# Side-chain recognition between a minibinder and RutF

The target was FMN reductase (NADH) RutF.

Target sequence: MNLTSDFRNAMAQLGSAITIITTDGPAGRFGFTASAVCSVTDSPPTLLVCMNRSSFAHAKFKENGVLCVNVLSGQHQNLSAIFANSQLRSEERFLHEQWLTLETGSPVLATAVASVDCTLSTSHEVGSHSVFYCEVRQIRHHQAGDGLVWFNRQFHTLSAQPYR

Starting minibinder: SKTFYDALDEALRKKGYPDKNRKILKMSMDLNPDGTATYHLTVSVEKDGKPVEVATDVTLPLQQ

The two are predicted to dock like this:
């Protein structure tokens, strides 16, 4: 019955694409499942990512100064659960799939719908979170028949196919 | 509460392998209808001074 709880419930109704955000560099290789990703502008191509400052990986992303946003398809539901599991260390998370690299060295999911490889430009802190503004350096596309969405605290697969 | 690594070490002990010097080489995961996840693991363990690969499964409640 408080504003924070009402806010969380309302945001659970805002359907969001699921991504895995990755980094690698001097601080090591890390990744986490996220939906707080937004296009900012295409001139130059820029996106933002929101990250909890208390997350173990938060300082690692800042130190590496690079990240890749891996857009997931329905086939990645289990992978998204792996990268959301606080019990799994970084090295175990990356064993599930094959990972490539692009310009920044951040892990690129070979089967992602799209992978957006970025350098961190600036950041802004809002309460418990940082907003990282990310300048896009390289993009990789992969043929996928659907997308993975989070809605009402459940996974949903949105098919691109017009019929069965 | 039982962690993923505790469950892995128990599974290895039940198969007669030491729980020291283990390294997970491969992992895949299936979500089960009851809200648990089953991890399919290939693990390197040291036995008689040499690495040995062991396949084992671990099932735990899904953690967020």
């Amino acid at each position: 019955m408080n504003l924070t709880s009402d806010f969380r419930n309302a945001m659970a109704q805002l359907g969001s694409a699921i991504t895995i955000i990755t980094t690698d560099g001097p601080a090591g290789r890390f990744g986490f499942t996220a939906s707080a990703v937004c296009s900012v502008t295409d001139s130059p191509p820029t996106l933002l990512v929101c990250m909890n400052r208390s997350s173990f990986a938060h300082a690692k992303f800042k130190e590496n100064g690079v990240l890749c946003v891996n857009v997931l398809s329905g086939q990645h539901q289990n992978l998204s659960a792996i990268f959301a599991n606080s019990q799994l260390r970084s090295e175990e998370r990356f064993l599930h799939e094959q990972w490539l690299t692009l310009e920044t060295g951040s892990p690129v999911l070979a089967t992602a719908v799209a992978s957006v490889d970025c350098t961190l430009s600036t950041s802004h802190e809002v309460g418990s979170h940082s907003v990282f503004y990310c300048e896009v350096r390289q993009i990789r596309h992969h043929q996928a028949g659907d997308g993975l969405v989070w809605f009402n605290r459940q996974f949903h697969t949105l098919s691109a196919q017009p019929y069965r | 509460s039982k962690t993923f690594y505790d469950a892995l070490d128990e599974a290895l002990r039940k198969k007669g392998y030491p729980d020291k010097n283990r390294k997970i080489l491969k992992m895949s995961m299936d979500l089960n209808p009851d809200g648990t996840a089953t991890y399919h693991l290939t693990v390197s363990v040291e036995k008689d001074g040499k690495p040995v690969e062991v396949a084992t499964d671990v099932t735990l409640p899904l953690q967020q």

Every structure and every effect on binding described here came from computation, not from experiment.

## The first strand and the N-terminal helix

The first design changed M to F at position 29. Its complex was predicted to be far looser than that of the template, meaning the best design so far, here the starting binder. M29, in the binder's first strand, had lain against target N78, A81 and I82, with a backbone hydrogen bond to N78. The variant could not be placed reliably, perhaps because a rigid ring fitted poorly against this target helix, and it was set aside.

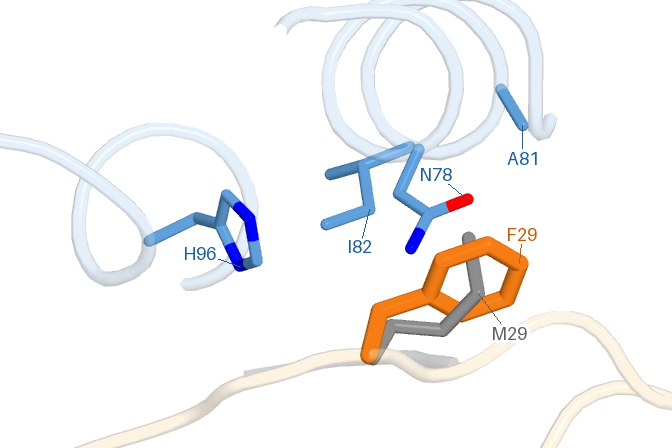
M to F at position 29, overlaid on the template's pose near target N78, A81 and I82, with the old side chain gray, the new one orange and target residues blue. Throughout, dashed lines are the polar contacts of just the one model drawn; the text follows the consensus of the predictions, so the two can differ.

The next design combined Y to W at position 5, M to L at position 29 and Q to M at position 64. Predicted engagement of the target intensified greatly. In the binder's helix, W5 gave up the tyrosine's hydrogen bonds to target R89 and E92, bonding instead to the Q87 backbone while still resting on E92. Binder L29 kept the backbone bond to target N78. At the binder's C terminus, M64 settled against target A84, W150 and F155, where glutamine had made little contact. Binder M27 also gained a backbone bond to target H96. Credit could not be divided, and all three substitutions entered the template.

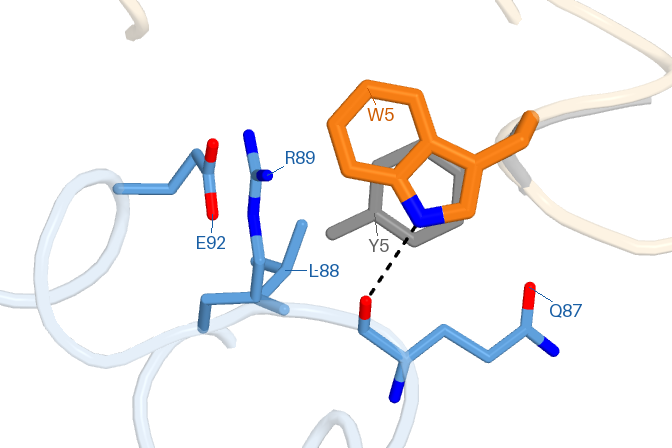
Y to W at position 5, with the old binder overlaid on the new pose, near target Q87, R89 and E92.

Four first-strand substitutions followed: I to L at position 24, K to R at position 26, D to N at position 30 and L to I at position 31. The variant showed a loss in predicted affinity and was not kept. Binder R26 leaned on target H96, I31 retained target Q77 and F155, and N30 made no lasting contact. However, binder L24 lost target L95 and binder L29 lost target A81, suggesting that even conservative changes could loosen the strand's fit.

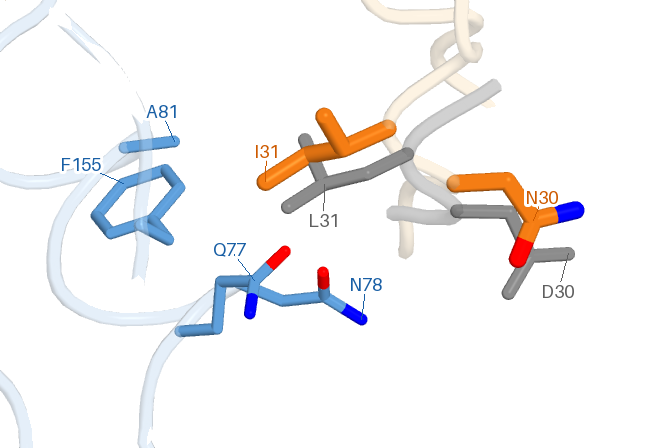
L to I at position 31 and D to N at position 30, near target Q77, N78 and F155.

## The C-terminal tail and the strand contacts

Introducing Y to L at position 17, L to A at position 29, Q to E at position 63 and M to Q at position 64 brought a steep decline in predicted binding. Binder position 17 stayed clear of the target, and binder E63 formed new hydrogen bonds to target S86. Binder A29, however, lost the bond to target N78, and binder Q64 only grazed target A84 and W150. These losses probably outweighed the gain, and the template stood.

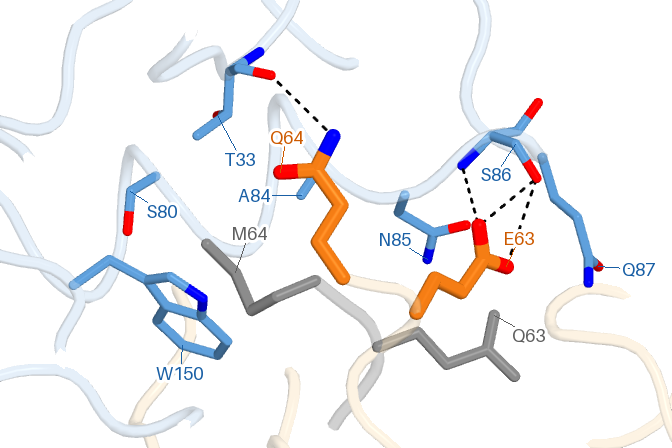
Q to E at position 63 and M to Q at position 64, near target A84, N85, S86 and W150.

Evaluated next were K to A at position 23, M to F at position 27, L to K at position 31 and L to I at position 62. The resulting binder was predicted to be much looser than the template. Binder K23 and L62 had been peripheral, whereas M27 had rested on target I82, L88 and E92, and L31 on target Q77 and F155. The latter two positions were the likelier causes, but no dependable pose emerged to show it.

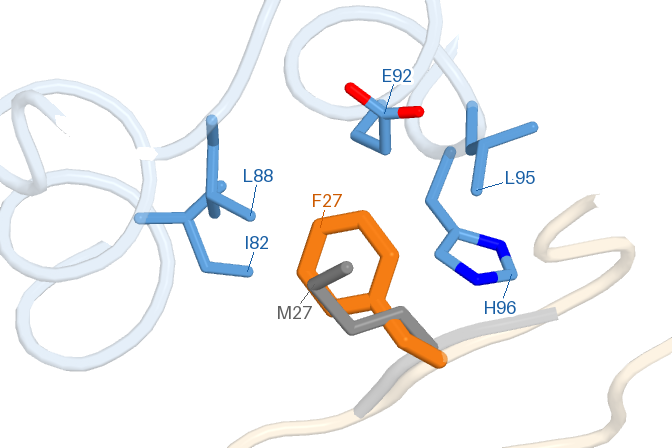
M to F at position 27, overlaid on the template's pose near target I82, L88 and E92.

With L to F at position 25, the complex was likely no different in strength from the template's. Both side chains merely brushed target L95, so the larger ring apparently found little to grip. The neighbouring binder I24 lost its contact with L95 at no evident cost. Leucine was retained.

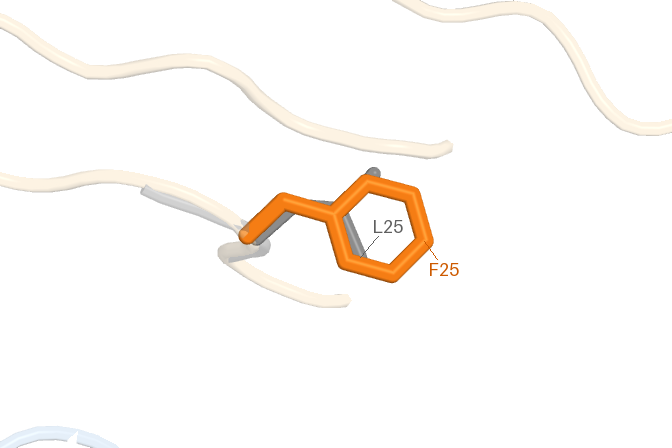
L to F at position 25, with no target residue near enough to be drawn.

With M to Q at position 64 alone, predicted engagement waned sharply. Binder M64 had lain against target A84, W150 and F155, while glutamine found no stable contact. The two side chains are similar in length, so the loss pointed to chemistry: a polar amide is costly to remove from water, whereas a thioether sits comfortably against aromatic rings.

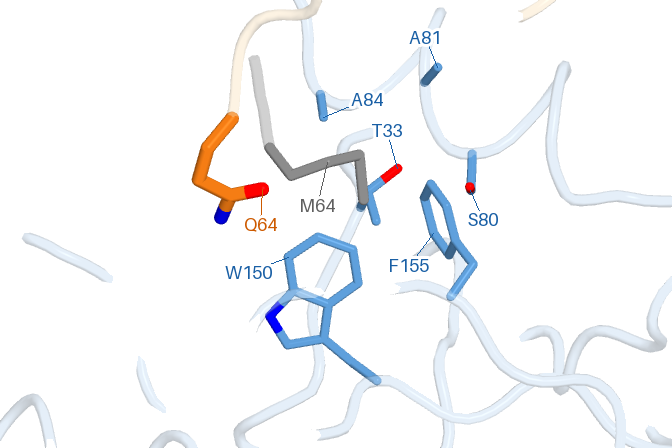
M to Q at position 64, near target A84, W150 and F155.

Another variant carried F to Y at position 4, K to G at position 23, I to L at position 24 and L to K at position 29. It showed a large loss in predicted affinity, and its placement was uncertain. In the template, binder F4 had covered target Q87 and L88, I24 had touched target E92 and L95, and L29 had met target N78 and A81. A charge at position 29 or a strand loosened by glycine might have been responsible, but neither was isolated.

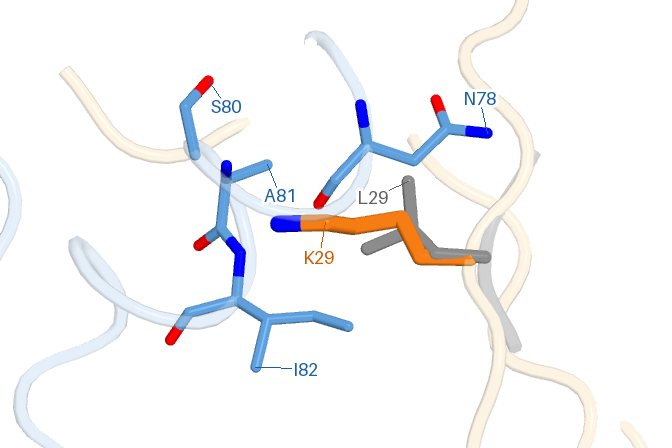
L to K at position 29, overlaid on the template's pose near target N78, A81 and I82.

Introducing only L to K at position 31 produced a marked decline in predicted binding. The lysine still reached target F155 but lost Q77, and binder M27 lost its backbone bond to target H96. A branched, nonpolar side chain seemed better able to seat this end of the strand than a flexible, charged one.

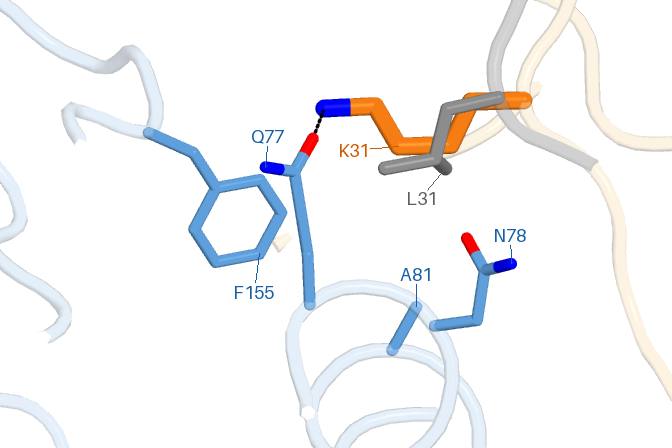
L to K at position 31, near target Q77 and F155.

## Around target residues 84 to 88

The substitution Y to F at position 39, in the binder's second strand, gave a binder expected to be far looser than the template. Removing the hydroxyl eliminated the hydrogen bond to target N85, and the remaining ring only skimmed N85 and L88. Binder I24 and L29 also lost contact with target L95 and A81, respectively. The hydroxyl thus appeared to help position the wider interface.

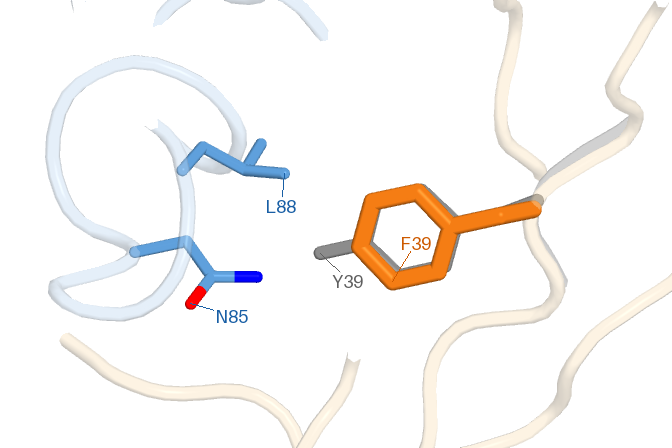
Y to F at position 39, near target N85 and L88.

The complex bearing F to K at position 4, K to S at position 23 and Y to R at position 39 was likely much looser than the template's. No trustworthy pose was obtained. Charged chains had replaced both the binder ring that covered target L88 and the one that bonded to target N85, and either change could have been costly.

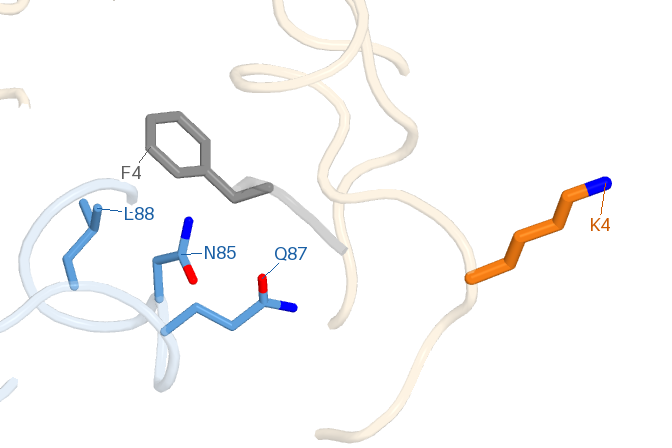
F to K at position 4, overlaid on the template's pose near target N85, Q87 and L88.

Modelled engagement by the variant with M to S at position 64 waned greatly. Serine kept none of the methionine's contacts with target A84, W150 and F155. It was presumably both too short and too polar for that surface, and methionine stayed.

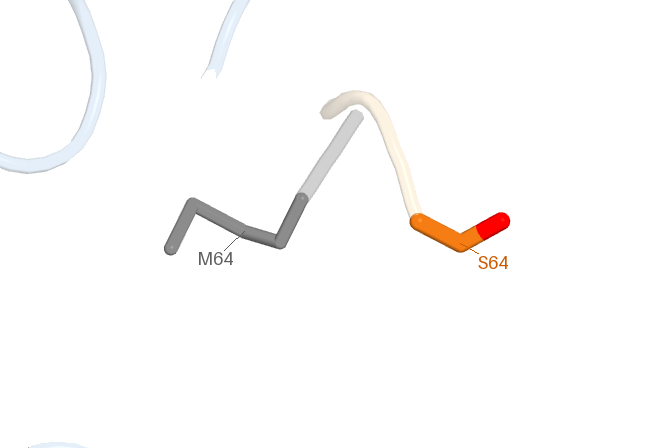
M to S at position 64, with the old binder overlaid on the new pose and no target residue near enough to be drawn.

The variant with Q to E at position 63 alone showed a gain in predicted affinity and became the template. Binder Q63 had only grazed target A81 and A84. Glutamate lay against target N85 and S86 and hydrogen-bonded to both the backbone and side chain of S86, although binder M64 lost target A84. A carboxylate is a strong acceptor, which probably suited this loop. The same substitution had appeared earlier among changes that evidently masked its benefit.

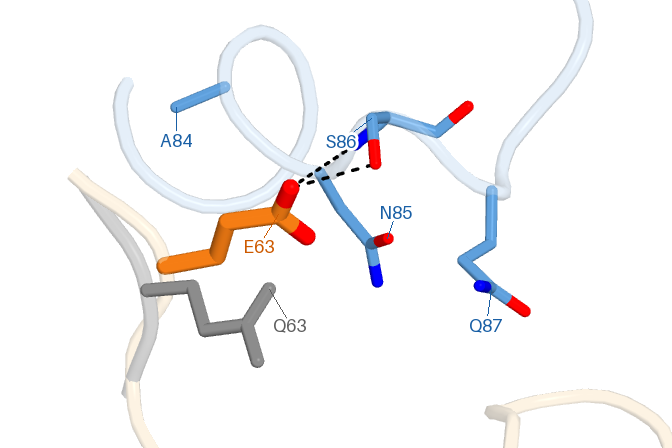
Q to E at position 63, near target A84, N85 and S86.

Introducing K to R at position 23, K to N at position 26, L to E at position 62 and E to Q at position 63 led to a large decline in predicted binding. The design removed the carboxylate that had bonded to target S86 and put a charge where binder L62 had rested on target A81. The two lysines had been marginal contacts. Without a credible pose, the causes could not be separated.

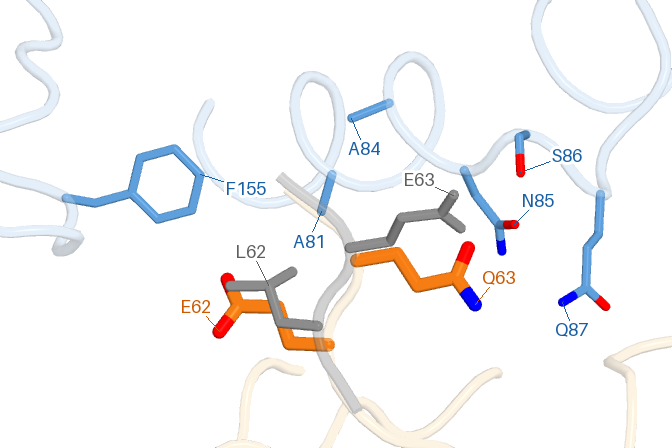
E to Q at position 63 and L to E at position 62, near target A81, N85 and S86.

## The rim of the interface and the tail

The next design joined T to S at position 3, A to K at position 7, L to A at position 25 and L to T at position 60. It was predicted to bind more tightly than the template and replaced it, carrying all four forward. Binder K7 made no lasting contact, while S3, A25 and T60 only brushed the target, at Q87, at L95 and H96, and at N85, respectively. Binder M64 gained a contact with target T33, but otherwise the contacts did little to explain the improvement.

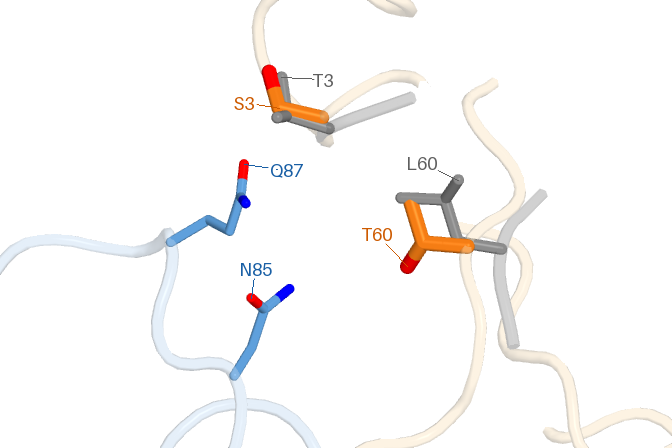
T to S at position 3 and L to T at position 60, near target N85 and Q87.

With S to T at position 3, D to G at position 19 and M to Q at position 64, the complex was likely far looser than the template's. Binder T3 rested on target Q87, and position 19 remained out of contact. Binder Q64 kept target W150 but lost T33 and F155, and binder L62 left target A81. The result was consistent with the earlier cost of glutamine at position 64.

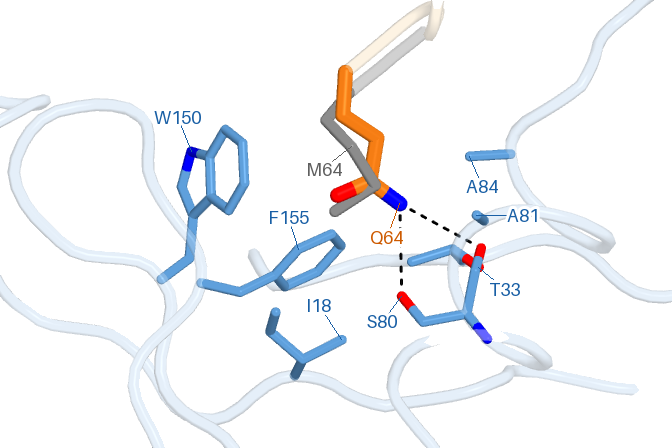
M to Q at position 64, near target T33, W150 and F155.

A further variant combined S to T at position 3, F to L at position 4, A to L at position 25 and M to F at position 27. Its predicted engagement waned steeply. Binder T3 met target Q87 and L25 stayed marginal, but L4 lost target L88 and the backbone bond to Q87. Binder F27 kept its bond to target H96 while trading L88 for L95, and binder M64 lost target T33. Uncovering L88 from both sides was a plausible cause.

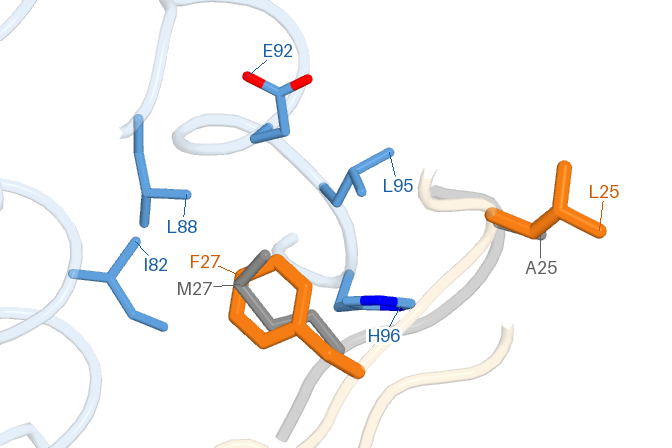
M to F at position 27 and A to L at position 25, near target I82, L88 and L95.

The variant with K to P at position 23, A to P at position 25, L to V at position 29 and M to F at position 64 showed a large loss in predicted affinity. Binder V29 preserved the leucine's contacts, and F64 added target I18 and A84. Yet binder K26 lost target H96, M27 lost target E92, and F4 lost its bond to target Q87. Prolines lack a backbone NH and may have distorted the first strand, so the merit of F64 remained unresolved.

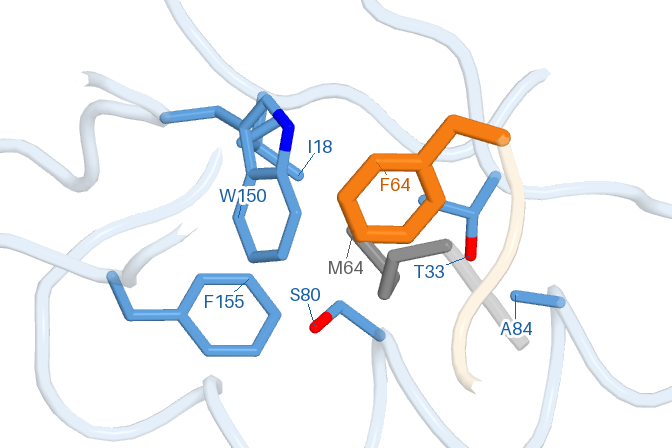
M to F at position 64, near target I18, T33, W150 and F155.

Introducing K to D at position 23, A to S at position 25, L to Y at position 62 and E to L at position 63 gave a sharp decline in predicted binding. Binder D23 and S25 made little or no contact, and Y62 rested on target F155 instead of A81. Binder L63, whose side chain cannot hydrogen-bond, lost target N85 and S86, which probably contributed to the decline.

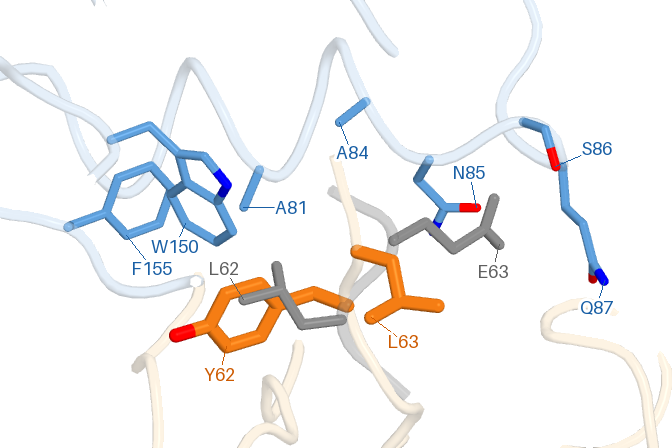
E to L at position 63 and L to Y at position 62, near target A81, S86 and F155.

## What the target asks of a binder

The best design was the template that added S3, K7, A25 and T60 to the earlier W5, L29, M64 and E63. It was predicted to bind far more tightly than the starting binder, with a confidently modelled interface.

Its sequence: SKSFWDKLDEALRKKGYPDKNRKIAKMSLDLNPDGTATYHLTVSVEKDGKPVEVATDVTTPLEM

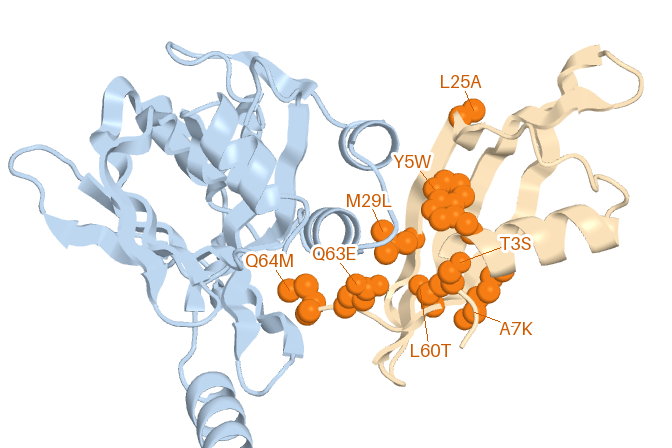
The whole final complex, with the target pale blue, the binder pale orange and the side chains that differ from the start as orange spheres.

The predictions favored four side chains most directly, each tested by single substitution. Binder M64 supplied a long, nonpolar group for target T33, W150 and F155. Binder L31 provided nonpolar contact with target Q77 and F155. Binder Y39 offered a hydroxyl to target N85, and binder E63 a carboxylate to target S86.

Less directly, they favored aromatic residues at binder positions 4 and 5 against target residues 87 to 92, methionine at position 27 against target I82 and L88, and a medium-sized aliphatic residue at position 29. The latter two also anchored the strand through backbone bonds to target H96 and N78.

The predictions disfavored small or polar residues at binder position 64, lysine at 31, phenylalanine at 29 and loss of the hydroxyl at 39. On evidence from combined substitutions only, they also argued against prolines in the first strand and against charges at positions 4, 29 and 62.